A minibinder against peptide-methionine (S)-S-oxide reductase

The starting design is a 76-residue minibinder that lays its second and third helices against peptide-methionine (S)-S-oxide reductase. All structures and binding changes here are computed predictions, with nothing measured.

Target: MTLEAGVKIGLGGGCHWCTEAVFQAIAGISKVEQGFIRSDPPENAWSEAVVVTFDPVALPLEVLLEIHLRTHSSTSHHKMRGKYRSAVYVYDAGTGVKVGRLMRALQQRFDEPLVTRVMTLAEFKASDEQFRNYYAKGPERPFCKTYIDPKLALLRKQFAAALKPERLEAAE

Starting binder: QRRFSRREIREMKRALRRVLRQLEDEFTEDAMLIKMIAPQMLDLLEMMEENPDNEQLRDMLDAKLRELMELYREMV

Structure prediction before any mutation:
Amino acid sequence: MTLEAGVKIGLGGGCHWCTEAVFQAIAGISKVEQGFIRSDPPENAWSEAVVVTFDPVALPLEVLLEIHLRTHSSTSHHKMRGKYRSAVYVYDAGTGVKVGRLMRALQQRFDEPLVTRVMTLAEFKASDEQFRNYYAKGPERPFCKTYIDPKLALLRKQFAAALKPERLEAAE
Amino acid sequence: QRRFSRREIREMKRALRRVLRQLEDEFTEDAMLIKMIAPQMLDLLEMMEENPDNEQLRDMLDAKLRELMELYREMV
């Protein structure tokens, strides 16, 4: 058995503090790595992202993708997309085909065109320790209350079955 | 890549708070992006005061400052 038992996928689209917090709440994910991803040219600038390691039996890829799409502005072409690319990053072509098919199906659940693209995960650069686990280190910060808590509330409302048990108990 | 002085950090924090007050009731896309970035910058500046030699922190602050300045200039 190899060191990596799960599937790895990169996720970009909002600030990586938000993305980190969202996916740290999800059962079936064994690791969330905060950092930056670059793809192949022309998308080879560093952009905020996380890499998640997950068990696709415990957490179906379609559910993971819909969580991502529902927890960032996945239909918005805003000015900062170069720094916050809306993307699903994959290491291999086979995974890319699966993600692409699922993304086309998921489009039917959104009223506006998704801007989220499937891209190659060419390189990942991890954040320094001081940036990691931002939400966990200070959940009472104004940024957490304004931008992260609503996303976690969305998870409890729409994706309760995917949440870690302790995240269901925190809801009041 | 130069260190930010303590005076520069204080001035930046003051400016960021002023911008957030000015935009409190603005809900355009640019205003919402600024209101997301500015609190992150305040937290990064606090981290910089404690770890002034961290290169990744400086790079992140520089990048977000450029983003914020572009958005704010277009707003006002």

At one end, binder E29, D30 and L33 meet the target loop carrying H78 and K79. Binder M36, P39 and Q40 lie against aromatic target residues, including Y147, F143 and W17, while binder L44, M47, L57 and M60 gather around target F131. Each variant is compared with the baseline, the best design so far.

Problem: Good or bad for binding: Q40L/M60N?

Solution: Bad, the prediction says. Binder Q40 packs against target C15, W17 and F143, and binder M60 against target F36 and F131. The variant has no reliable pose to inspect, but a short, polar asparagine may be a poor partner for two phenylalanines.

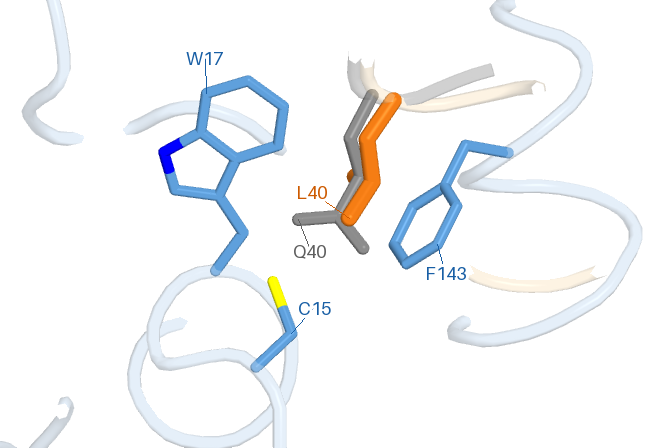
Q40L beside target C15, W17 and F143, with the old side chain gray, the new one orange and target residues blue. In every panel, a dashed line is a polar contact in that particular model; the description keeps to bonds found in a majority of the models.

Problem: What's the verdict on M47F/L71M?

Solution: Unfavourable, with much weaker predicted binding. In the baseline, binder M47 rests on target F131 and binder L71 on target M80. Both substitutions stay hydrophobic, yet no convincing pose emerges, so shape may matter at one or both sites.

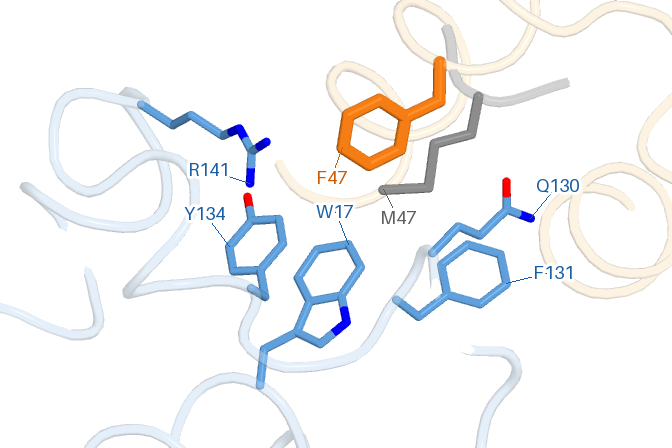
M47F among target W17, Q130, F131, Y134 and R141.

Problem: Does M36N/E67D improve binding, or is it a liability?

Solution: It improves predicted binding, and both substitutions join the baseline. Binder N36 keeps methionine's packing on target Y147, though not its backbone hydrogen bond or its contact with target Y84. Binder D67 still touches target M80 and K83, trading a hydrogen bond to Y84 for a salt bridge with K83. The shorter acid may place its charge better, though the pair shares the credit.

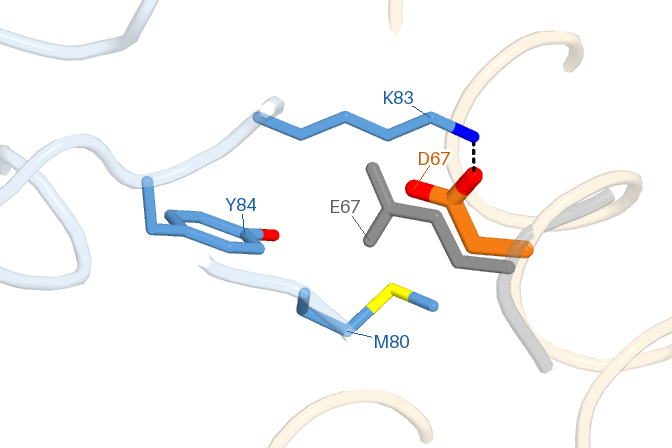
E67D with target M80, K83 and Y84.

Problem: How does D30N/L57V affect affinity for the target?

Solution: There is no discernible effect on computed affinity, and the baseline stays. Binder N30 replaces the salt bridge to target K79 with a hydrogen bond, and the smaller V57 still reaches target F131. Each seems to preserve enough of the old interaction.

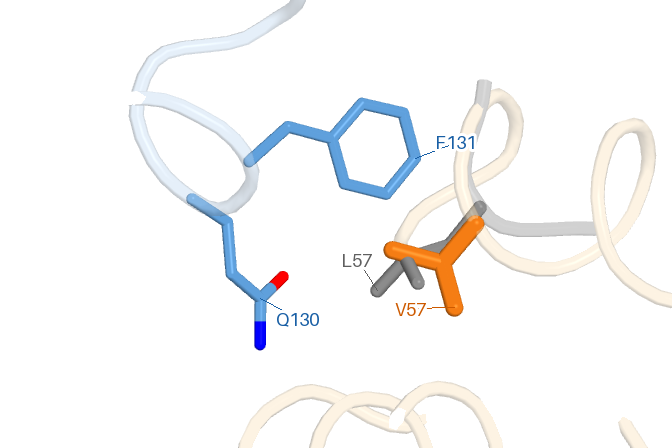
L57V near target Q130 and F131.

Problem: Does E29V/N36D compromise binding relative to the baseline?

Solution: Yes, severely, as modelled, and no dependable pose remains. Binder E29 had packed on target H78 and hydrogen-bonded to the backbone of K79, which a valine side chain cannot do. Binder D36 would put a charge beside target Y147. Either could be responsible.

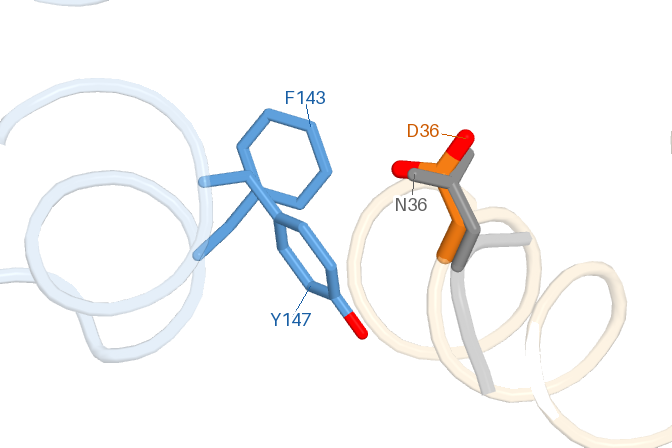
N36D beside target F143 and Y147.

Problem: Is P39V/Q56K good or bad for binding?

Solution: Very good, by prediction, and both are carried forward. Binder P39 touched only target F143, whereas V39 reaches P142, F143 and Y147. Binder K56 gives up glutamine's backbone hydrogen bonds and its packing on target S127 and F131, but forms a salt bridge with target D128. Broader hydrophobic packing and complementary charge could both contribute. Binder E29 also shifts from target H78 and K79 to a hydrogen bond with S76.

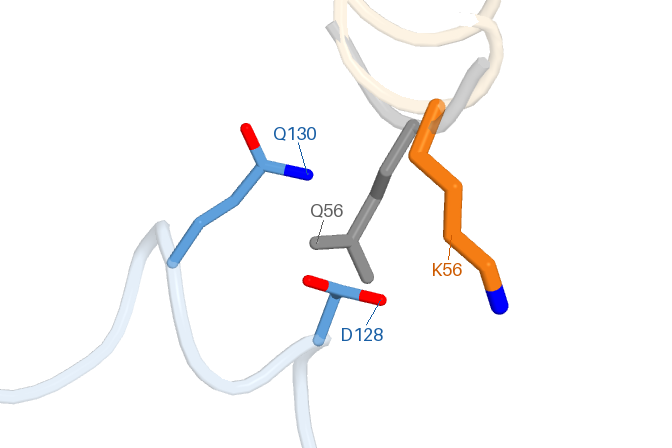
Q56K near target D128 and Q130, with the old binder laid onto the new pose.

Problem: What's the verdict on L33F/M60L?

Solution: Neutral. Expected binding is about the same, so neither is kept. Binder F33 meets the same target residues as leucine, H78, M80 and Y84, and binder L60 takes over methionine's contact with target F131. Both sites apparently accept another hydrophobic side chain.

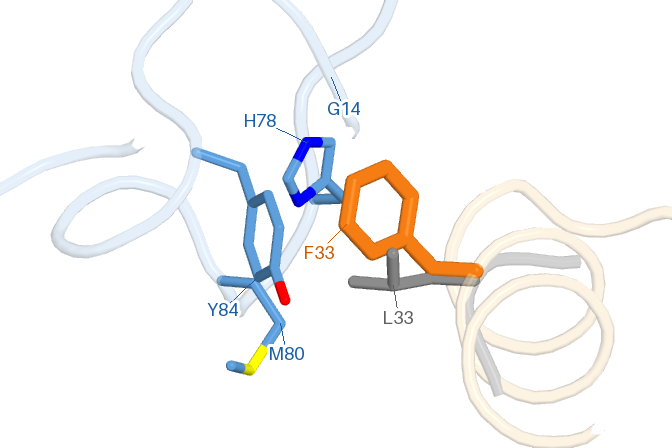
L33F among target G14, H78, M80 and Y84.

Problem: Is E29V/M47Q/L57E an improvement or a liability?

Solution: It's a major liability in the prediction, leaving no trustworthy pose. Binder position 29 can no longer make its side-chain hydrogen bond to target S76, and two hydrophobic partners of target F131 turn polar or charged. E29V has now appeared in two heavy losses, though never alone.

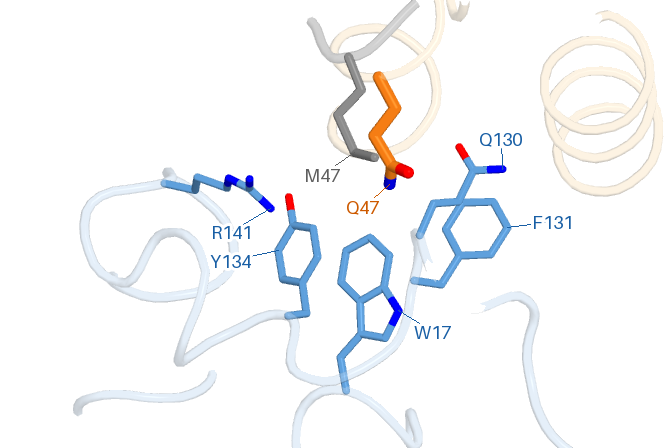
M47Q near target W17, F131 and Y134, with the variant laid onto the earlier design's pose.

Problem: What does D30Y/N36I do to affinity?

Solution: Predicted affinity decreases. Binder Y30 packs on target H78 but loses aspartate's salt bridge and backbone hydrogen bond to K79. Binder I36 still touches target F143 and Y147, without the backbone hydrogen bond to Y147 that N36 makes in this baseline. Binder D43 also loses hold of target F143. New polar contacts along the third helix apparently do not compensate.

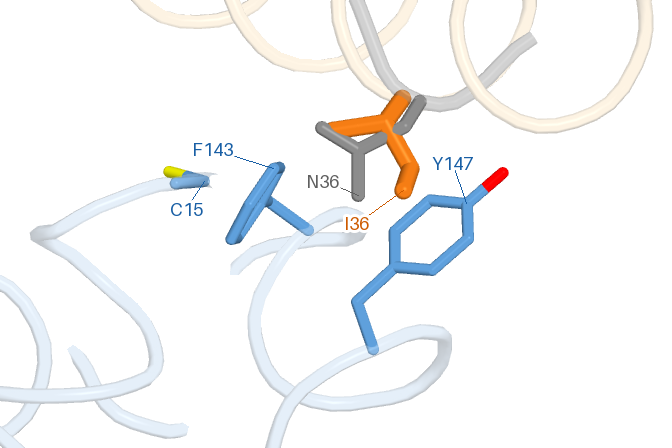
N36I with target C15, F143 and Y147.

Problem: Does L33F/E46D compromise binding?

Solution: No, it matches the baseline's computed binding and is set aside. Binder F33 keeps target H78 and M80's neighbourhood in view but touches only H78 and Y84, dropping leucine's contact with M80. Binder position 46 has no lasting target contact with either acid, which may explain its tolerance.

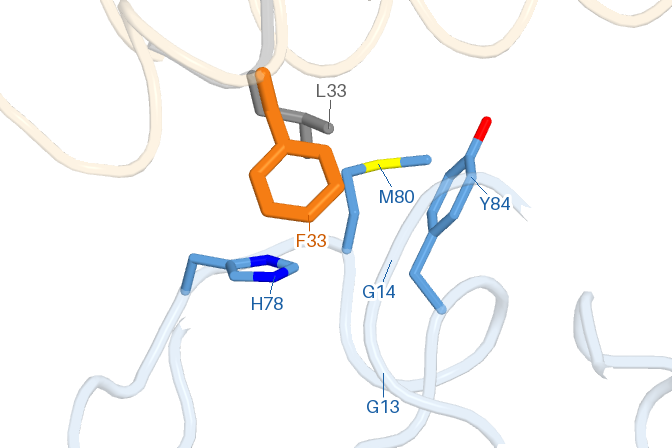
L33F near target H78, M80 and Y84.

Problem: Good or bad for binding: E29D/M32K/M41V?

Solution: Good, as modelled, and all three enter the baseline. Binder D29 keeps the hydrogen bond to target S76 and adds packing and a backbone hydrogen bond with H77. Binder position 32 only grazes target Y147 before and after, and position 41 makes no stable contact. A shorter acid fitting the loop more closely is the likeliest explanation, though it is not tested alone.

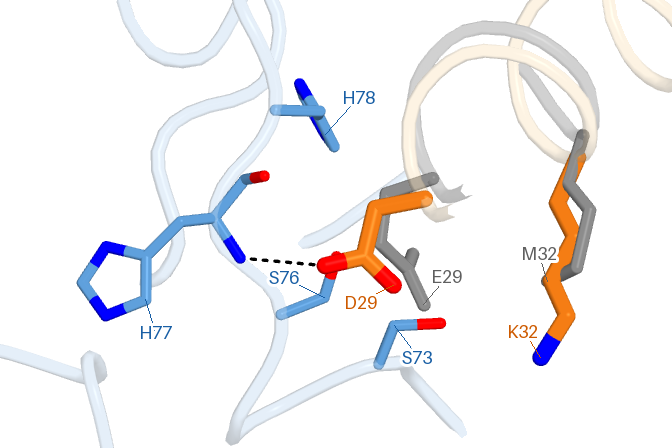
E29D and M32K, with target S73, S76, H77 and H78.

Problem: What's the verdict on D29L/K35F/L44F?

Solution: Strongly unfavourable for predicted binding. Binder L29 touches target S76 and H78 but loses the hydrogen bonds to S76 and H77, and its neighbour D30 loses its backbone bond to target K79. Binder F35, like lysine, only brushes target Y147, and F44 retains leucine's partners, target W17 and F131. The weakened loop attachment looks the most probable cause.

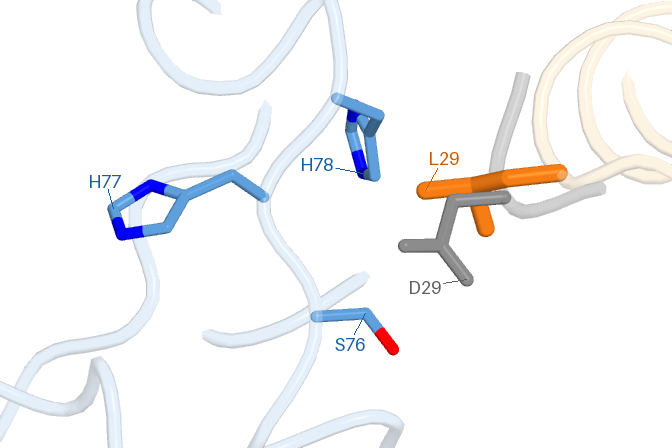
D29L against target S76, H77 and H78.

Problem: Does L33F/I37L/M47Q improve binding, or is it a liability?

Solution: Neither; it's predicted to be neutral, and the baseline holds. Binder F33 adds contact with target Y84 as L37 draws away from it. Binder Q47 leaves target F131, while binder K56 gains contact with that ring and D43 forms a salt bridge with target R141. Since M47Q is tolerated here, the earlier E29V/M47Q/L57E loss may owe more to its other substitutions.

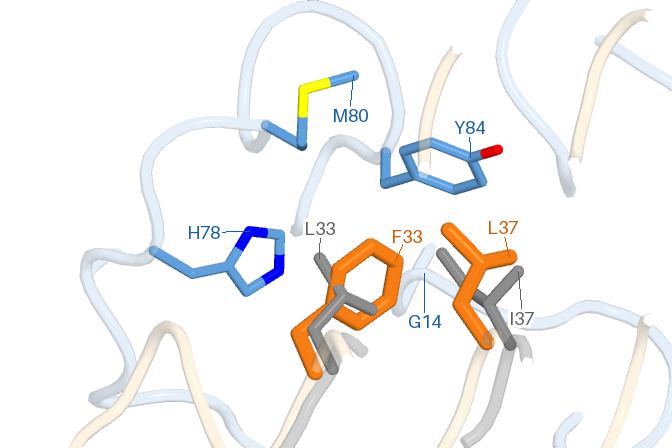
L33F and I37L near target H78, M80 and Y84.

Problem: How does affinity respond to L33F/D59E?

Solution: Modelled affinity barely moves, so neither is adopted. Binder F33 again adds target Y84 to H78 and M80, and position 59 stays clear of the target. Binder D29's hydrogen bond to target S76 and binder K56's salt bridge to target D128 disappear, so neither seems indispensable.

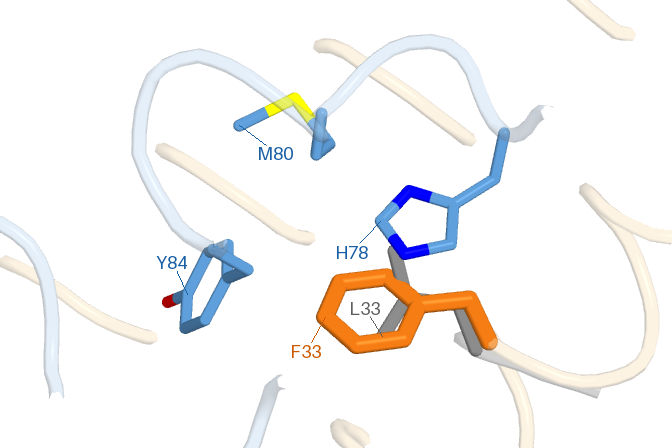
L33F with target H78, M80 and Y84.

Problem: Does A63M/R73N compromise binding relative to the baseline?

Solution: No, expected binding is level, and the baseline remains. Binder M63 reaches target F36, where alanine had no steady contact, and position 73 stays out of the interface. The contacts do not explain why the added packing brings no gain.

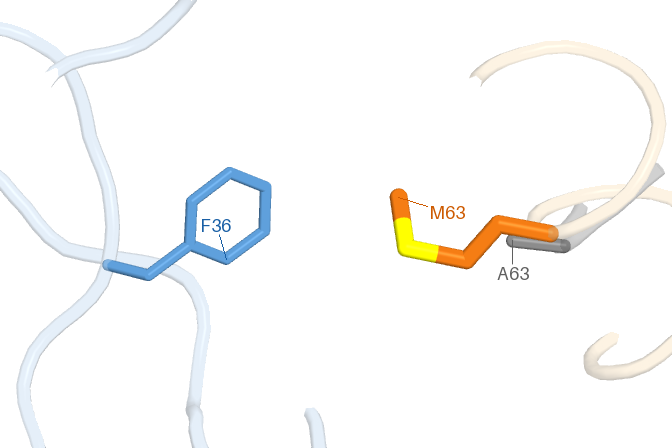
A63M beside target F36.

The best design combines M36N/E67D, P39V/Q56K and E29D/M32K/M41V. It has a confident modelled interface and is predicted to bind far better than the start.

Final binder: QRRFSRREIREMKRALRRVLRQLEDEFTDDAKLIKNIAVQVLDLLEMMEENPDNEKLRDMLDAKLRDLMELYREMV

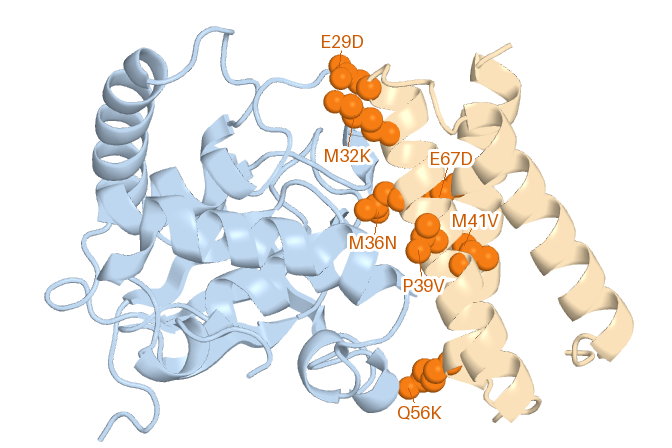
The final complex, target pale blue and binder pale orange, with side chains that differ from the start as orange spheres.

The predictions favour hydrogen-bonding side chains against the target's S76 to K79 loop: a short acid at binder position 29, and aspartate or asparagine at 30. They also favour paired charges, with binder K56 facing target D128, K64 facing E48, and D67 facing K83.

Between these, the target's aromatic surface suits binder N36 and V39 at F143 and Y147, Q40 at W17 and F143, and D43 hydrogen-bonding to Y134. Moderate hydrophobic side chains at binder 44, 57 and 60 cover target F131, and leucines at 33 and 71 cover target M80.

Extra bulk at binder 33 or 63 brings no predicted benefit. The changes to be wary of, all tested only in combinations, are hydrophobic or aromatic replacements at 29 and 30, aspartate or isoleucine at 36, polar residues at 57 and 60, and phenylalanine at 44 or 47.